Side-chain preferences of a nanobody against a bacterial cupin domain-containing protein

The surface that the nanobody covers on its target, a bacterial cupin domain-containing protein, has two main parts. One is a hydrophobic patch formed largely by strand residues and bordered by a histidine-rich loop. The other is a loop near the C-terminus, where acidic and nonpolar side chains lie close together. Every structure and effect described here is a prediction, and none rests on a binding measurement.

Target sequence: MFFYNRHELPSKEVLPGIMLRSVYVKNTMMTFFDIQPGRRIPPHKHPHEQISYLVKGSMNMTVGGETRAMKEGDIAVIPPNVEHSVEVGVEPVFALDAWYPVREDYILDKRQQ

Starting nanobody sequence: EVQLVESGGGLVQAGGSLRLSCAASGSTVSTAAVGWYRQAPGKQRVVVASINQFGILYYSNSVKGRFTISRDNAKNTVYLQMNSLKPEDTAVYYCWLRRIFAPTYWGQGTQVTVSS

Structure prediction before any mutation:
Amino acid sequence: MFFYNRHELPSKEVLPGIMLRSVYVKNTMMTFFDIQPGRRIPPHKHPHEQISYLVKGSMNMTVGGETRAMKEGDIAVIPPNVEHSVEVGVEPVFALDAWYPVREDYILDKRQQ
Amino acid sequence: EVQLVESGGGLVQAGGSLRLSCAASGSTVSTAAVGWYRQAPGKQRVVVASINQFGILYYSNSVKGRFTISRDNAKNTVYLQMNSLKPEDTAVYYCWLRRIFAPTYWGQGTQVTVSS
Repeated sequence: MFFYNRHELPSKEVLPGIMLRSVYVKNTMMTFFDIQPGRRIPPHKHPHEQISYLVKGSMNMTVGGETRAMKEGDIAVIPPNVEHSVEVGVEPVFALDAWYPVREDYILDKRQQ
Repeated sequence: EVQLVESGGGLVQAGGSLRLSCAASGSTVSTAAVGWYRQAPGKQRVVVASINQFGILYYSNSVKGRFTISRDNAKNTVYLQMNSLKPEDTAVYYCWLRRIFAPTYWGQGTQVTVSS
């Protein structure tokens, strides 16, 4: 299967108010997060490279001890094992993330394998 | 504190089999993403197999069809059955556990050496 629509991808509520969809190939993954207002992603890190693009809304993001108020169009780059966190304010957020290698814990649909 | 203890590594001839075990404490394997990475000498640590918190299995292409990941929730243990082993499977195998948006916990690793 080569063609997908993000609204038809399987979704999971991974934490209250945080919805995940994903699509992947051999080595790369894209995720789609819908985050309700007031939600928080606590400080964490992982060996995967991550690029986060804020499509809609606004949020405060901390990467490697530096905090930025992100708005639509802003991009955060997160190298391997760099600690990061997110705080969503009063507006809902839609964010798109790219990953290398595949986040195996974010696979929701075995059929893409 | 989450602790992961690997066992079952060793020396085996090509075509042979090994079963790795990873005993977890301080977190449950049924509610987290768990799996195995491996690191060959001079290489980066790379994914081998996993079971995520949604129950979905993942295998790298290099091991698909030869390796089987499983878990025993009553024993809080993750297994990797490795069949048809090849010299290129030689590596230190690390068990890992990650809850959603949480740090990754790693075991100390177990050496697997496959002789030709």

Residues are numbered sequentially along each chain, not by an antibody scheme. Each trial alters the running best, initially the starting nanobody, and is compared with it.

The first trial, Ser50Ala in CDR2, makes predicted binding stronger. Both side chains rest against target Glu104, and binder Tyr37 gains a contact with target Pro47. The serine makes no evident hydrogen bond to the target, so removing its hydroxyl may spare the cost of burying a polar group. Ala50 is carried forward.

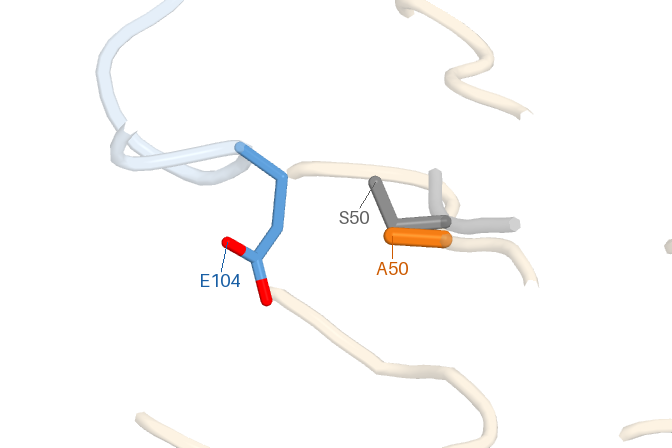
Ser50Ala beside target Glu104, with the old side chain gray, the new one orange and the target blue. Here and below, any dashes link polar atoms that lie close in one sampled model; only those that persist from model to model count as bonds in the text.

Ala102Thr, in CDR3, leaves predicted binding about the same. Either residue only grazes target His44 and Lys45, and although binder Phe101 gains contact with that histidine, the larger side chain apparently adds little. Alanine stays.

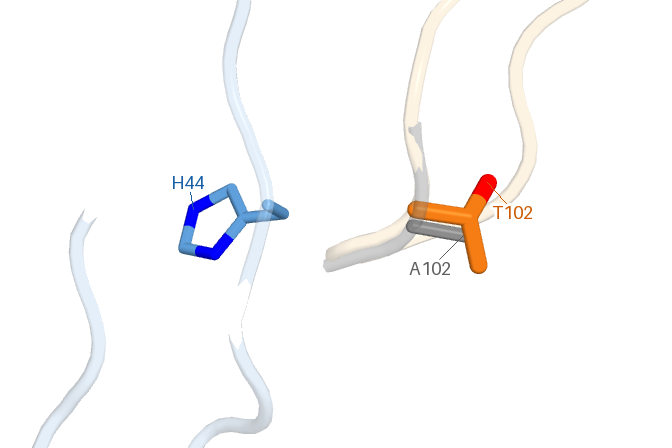
Ala102Thr near target His44.

With Pro103Asp, also in CDR3, predicted binding is stronger. Proline scarcely reaches target His44 and Lys45, whereas aspartate hydrogen-bonds to the Lys45 backbone. Binder Phe101 also meets target His44, but that contact brought no benefit in the previous trial, so the hydrogen bond is the likelier cause. Asp103 joins the running best.

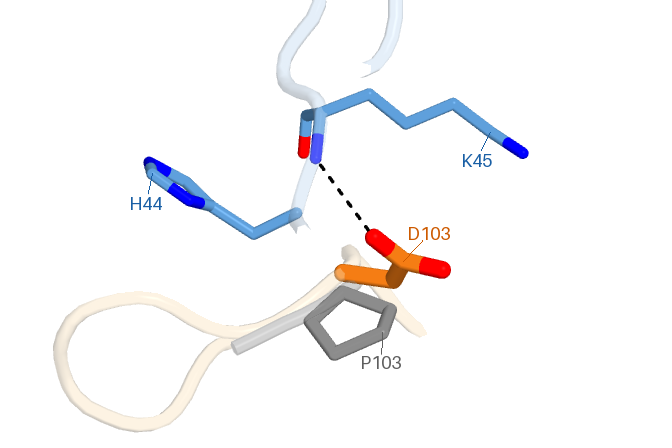
Pro103Asp with target His44 and Lys45.

Predicted binding is far weaker for Ala33Val + Tyr58Leu, and the pair is dropped. In CDR1, Val33 keeps alanine's contact with target Asp105 and adds Glu104, while in CDR2, Leu58 touches target Glu104 and Ile107 as tyrosine did. Binder Asn52 loses its contact with target Asp105, but polar contacts form elsewhere. These shifts neither explain so large a loss nor single out one substitution.

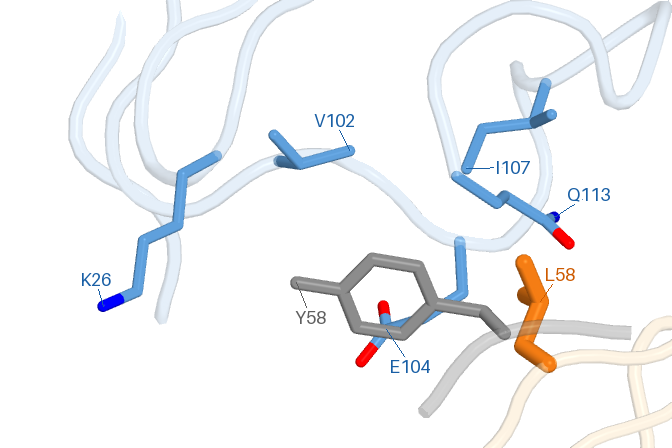
Tyr58Leu among target residues including Glu104 and Ile107.

Phe101Tyr, in CDR3, makes predicted binding far weaker. Phenylalanine nestles among target Val14, Leu15, Ile18, Phe33, Ile41 and His44, a mostly nonpolar site that may have neither room nor a partner for a hydroxyl. The variant cannot be placed reliably on the target, so its contacts are unknown. Phe101 is retained.

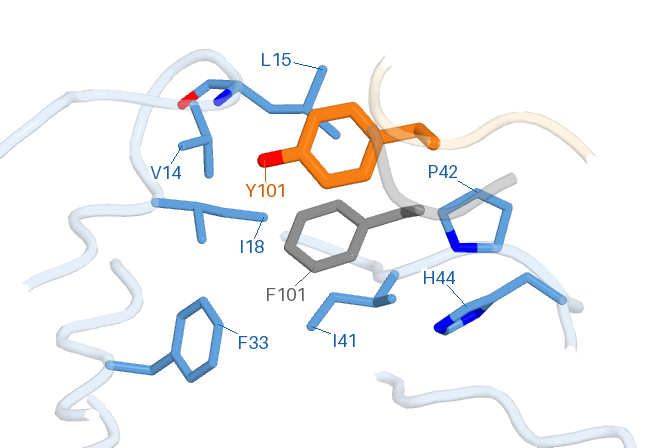
Phe101Tyr overlaid on the earlier design's pose, with target Val14, Leu15, Ile18, Phe33 and Ile41.

The CDR2 pair Phe54Met + Ile56Arg has little effect on predicted binding and is not adopted. Methionine keeps target Lys12 and Leu108 but loses Val14. Arginine preserves contact with target Ile107 and Leu108 and hydrogen-bonds to the backbone of Leu108 and Asp109, yet brings its positive charge near target Lys110. Gains and losses may cancel.

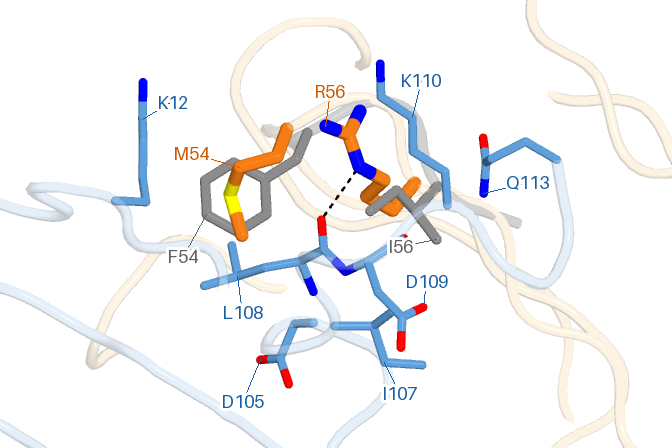
Phe54Met + Ile56Arg with target Lys12, Ile107, Leu108, Asp109 and Lys110.

Leu57Gln + Ile100Glu gives far weaker predicted binding and is discarded. In CDR2, Gln57 makes a backbone hydrogen bond to target Gln113, which leucine only brushed. In CDR3, Glu100 loses isoleucine's contact with target Tyr106 and sets a carboxylate against target Val14 and Leu15. Charge on this nonpolar surface is a plausible cause, although the substitutions are not tested separately.

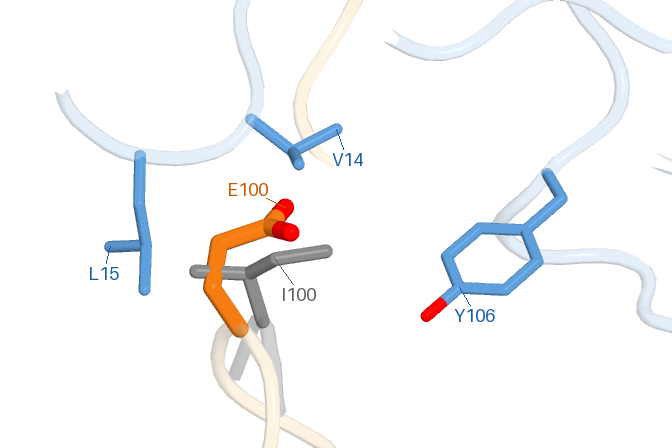
Ile100Glu with target Val14, Leu15 and Tyr106.

For Leu57Met + Phe101Ile, predicted binding is weaker, and neither is kept. Met57 likewise forms a backbone hydrogen bond to target Gln113. Ile101 retains target Val14, Leu15 and His44 and adds Tyr106, but no longer reaches Ile18, Phe33 or Ile41, and binder Ile100 loses target Leu15. Poorer filling of the hydrophobic patch may account for the decline.

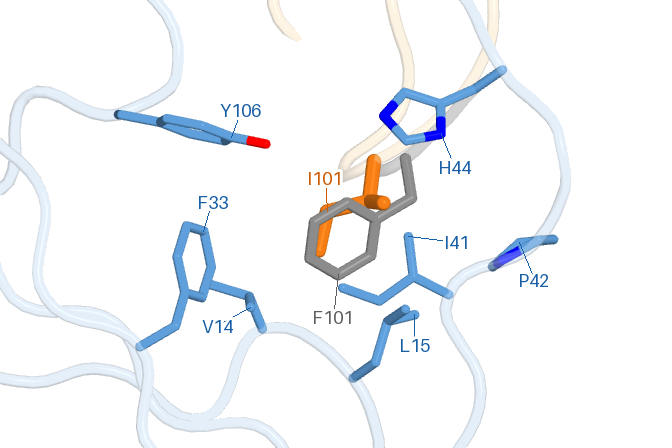
Phe101Ile with target Val14, Leu15, Phe33, Ile41, His44 and Tyr106.

Ala50Ile + Tyr58Ser weakens predicted binding, so the running best stands. Both positions still touch target Glu104, but serine lacks the ring that lay against target Ile107. Binder Tyr37 loses its hydrogen bond to that glutamate, and binder Trp96 its contact with it. Added bulk at one position or lost surface at the other could be responsible.

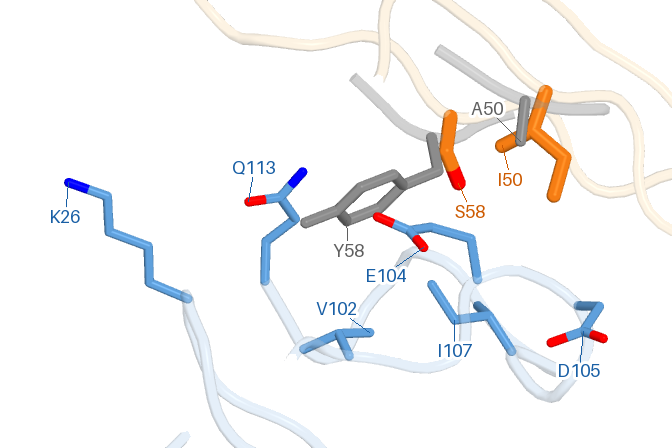
Ala50Ile + Tyr58Ser near target Glu104, Asp105 and Ile107.

Ala33Ser + Trp96Ala strengthens predicted binding, and both are carried forward. Ser33 maintains the contact with target Asp105, while Ala96, in CDR3, gives up tryptophan's contact with target Glu104. That glutamate now meets binder Val47 and forms a salt bridge with binder Arg98. Removing the indole may let the charges approach, though the serine could also contribute.

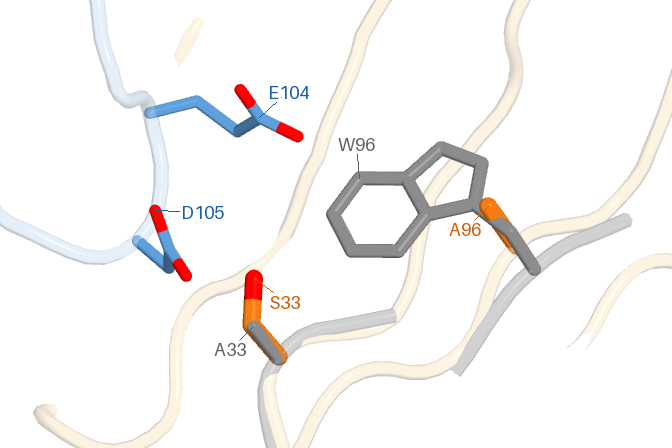
Ala33Ser + Trp96Ala with target Glu104 and Asp105.

After Asn52Gln, in CDR2, predicted binding is weaker. Asparagine hydrogen-bonds to the backbone of both target Glu104 and Ile107. Glutamine still touches target Asp105 but keeps only the bond to Ile107, suggesting that one extra methylene misplaces the amide. Asn52 stays.

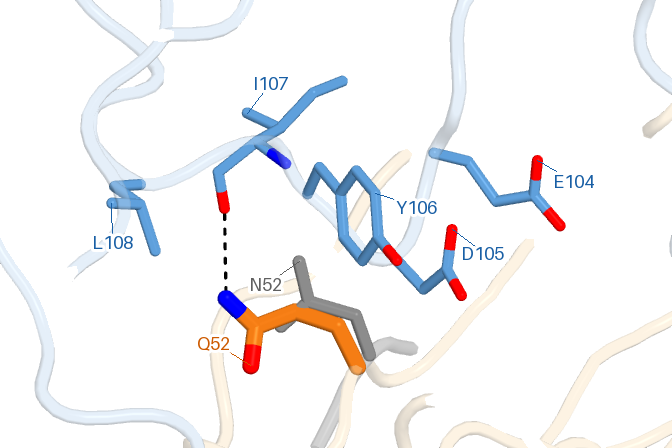
Asn52Gln beside the target loop from Glu104 to Leu108.

Predicted binding is essentially unchanged by Ile56Ala, which is not adopted. Alanine holds on to target Ile107 but loses Leu108 and Lys110, while binder Asn61 gains target Lys26. The lost contacts appear to be of little value or readily offset.

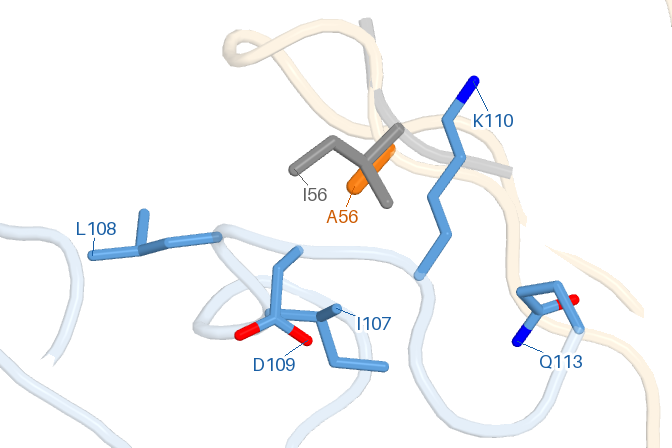
Ile56Ala with target Ile107, Leu108 and Lys110.

Asp103Asn makes no appreciable difference to predicted binding, and aspartate remains. The neutral amide forms the same hydrogen bond to the backbone of target Lys45, which suggests that this bond matters more than the negative charge.

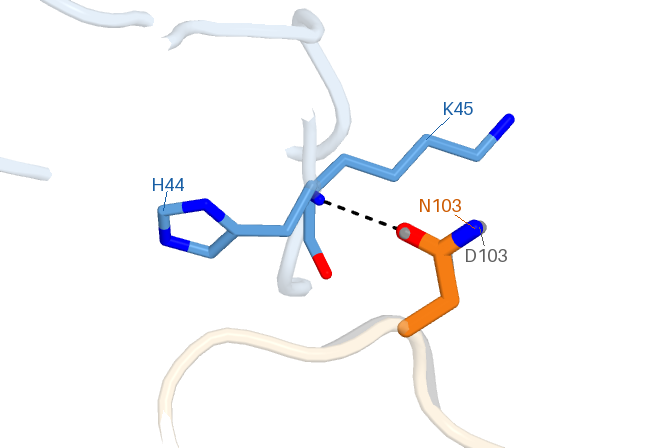
Asp103Asn beside target His44 and Lys45.

With Arg98Ser, in CDR3, predicted binding becomes far weaker. Arginine forms salt bridges with target Glu104 and Asp105, whereas the short, neutral serine hardly reaches Asp105. Pairing with the two acids seems to outweigh any repulsion from nearby target Arg103. The binder keeps Arg98.

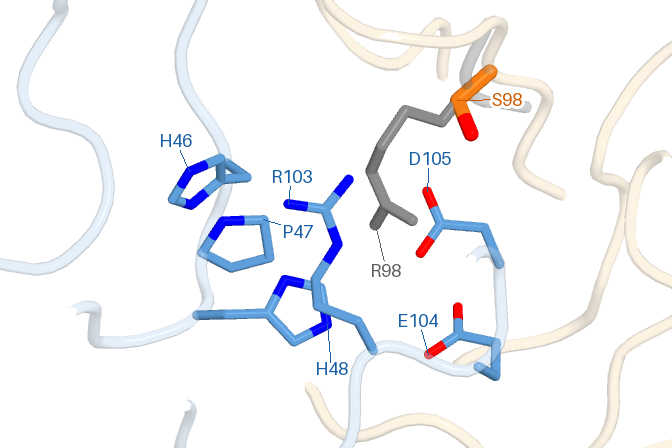
Arg98Ser with target Arg103, Glu104 and Asp105.

The reversion Asp103Pro yields weaker predicted binding and is set aside. Proline cannot supply the hydrogen bond to the target Lys45 backbone and makes no lasting contact. This supports a role for the bond, although proline may also constrain CDR3 unfavorably.

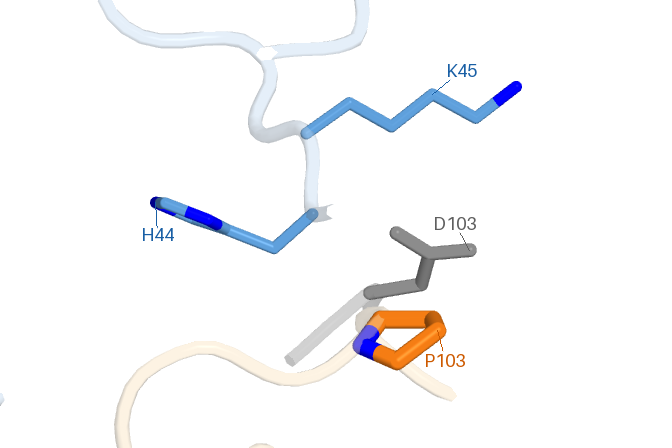
Asp103Pro near target His44 and Lys45.

Asn52Tyr + Ala102Gln leaves predicted binding far weaker, and neither is retained. Tyr52 lies against target Glu104 and Asp105 without either of asparagine's backbone hydrogen bonds, and binder Ser33, Tyr37 and Val47 lose interactions with the same acidic pair. Gln102, like alanine, only skims target His44 and Lys45. The contacts point toward the bulky tyrosine, but the trial does not isolate it.

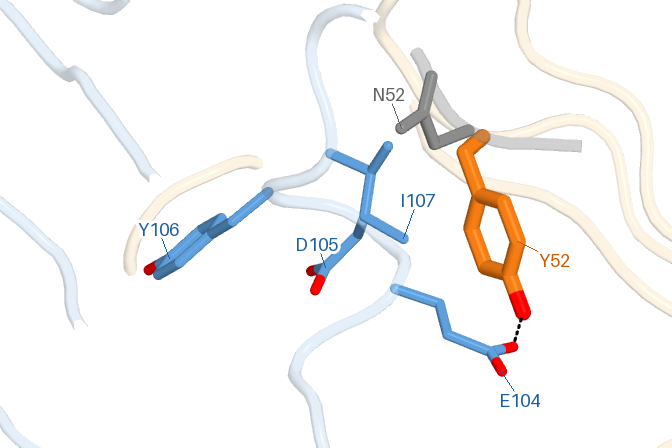
Asn52Tyr with target Glu104, Asp105, Tyr106 and Ile107.

Predicted binding is weaker with Tyr58Lys, so tyrosine stays. Lysine touches target Ile107 but loses the contact with Glu104, forming no salt bridge despite its opposite charge. A broad ring probably spans these two residues better than a flexible chain.

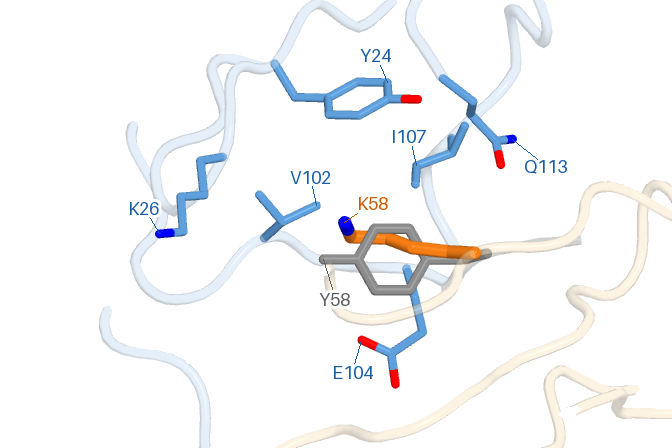
Tyr58Lys with target Lys26, Glu104 and Ile107.

Phe101Asp results in far weaker predicted binding and is rejected. No dependable model of the complex emerges, but a small, charged side chain would be expected to suit the phenylalanine's nonpolar site poorly, since it must shed water to enter.

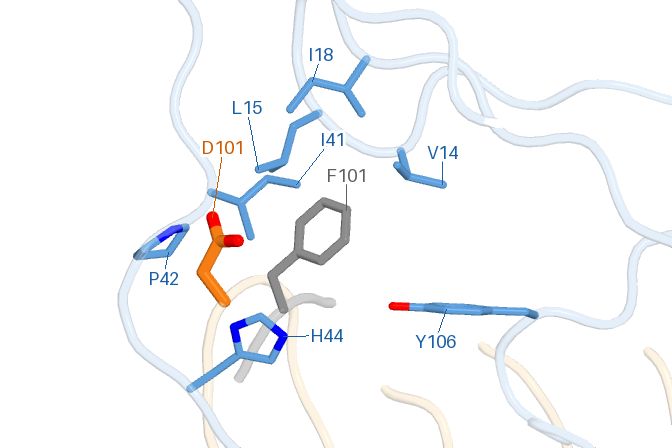
Phe101Asp overlaid on the earlier design's pose, with target Val14, Leu15, Ile18 and Ile41.

For Phe101Val, predicted binding is far weaker, and phenylalanine is kept. The variant's position on the target is again uncertain. Valine is nonpolar but presumably too short to reach target Ile18, Phe33 and Ile41, which implies that size matters alongside hydrophobicity.

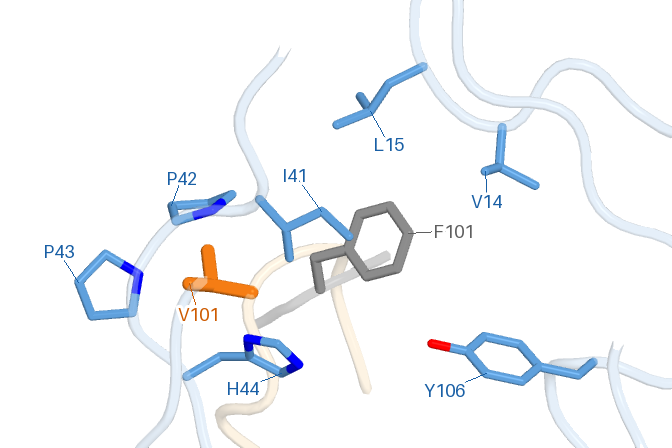
Phe101Val overlaid on the earlier design's pose, with target Val14, Leu15, Ile41 and His44.

The best design overall carries Ala33Ser + Ser50Ala + Trp96Ala + Pro103Asp. Its predicted binding is far stronger than that of the starting nanobody, and its interface is modelled with confidence.

Final nanobody sequence: EVQLVESGGGLVQAGGSLRLSCAASGSTVSTASVGWYRQAPGKQRVVVAAINQFGILYYSNSVKGRFTISRDNAKNTVYLQMNSLKPEDTAVYYCALRRIFADTYWGQGTQVTVSS

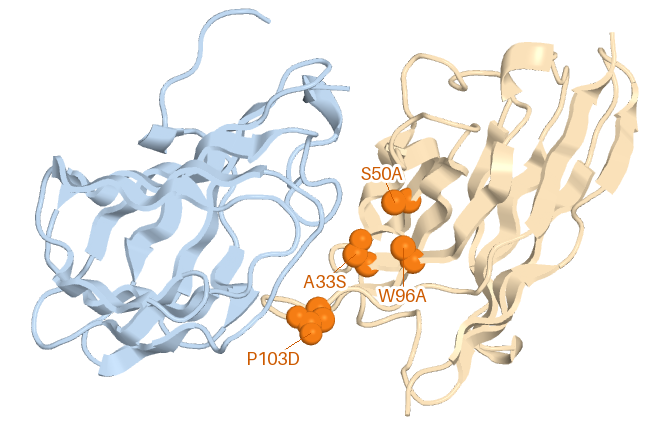
The final complex, with the target pale blue, the binder pale orange and side chains that differ from the start as orange spheres.

On the target's hydrophobic patch, the predictions favor phenylalanine at binder position 101, with nonpolar Ile100 beside it. Every replacement tried at 101 is disfavored, even tyrosine, and a charge at 100 is probably best avoided. At the neighboring target loop, they favor aspartate or asparagine over proline at binder position 103, where either can bond to the backbone of target Lys45.

Around target Glu104, Asp105 and Ile107, the predictions favor binder Arg98 for salt bridges, Asn52 for hydrogen bonds to the backbone and Tyr58 for broad packing, with framework Tyr37 adding a hydrogen bond. Small side chains suit the surrounding binder positions: alanine at 50, and Ser33 with Ala96, tested only as a pair. Binder positions 56 and 102 appear more tolerant. The changes to avoid in this region are removing the arginine at 98, lengthening the side chain at 52 and giving up the ring at 58.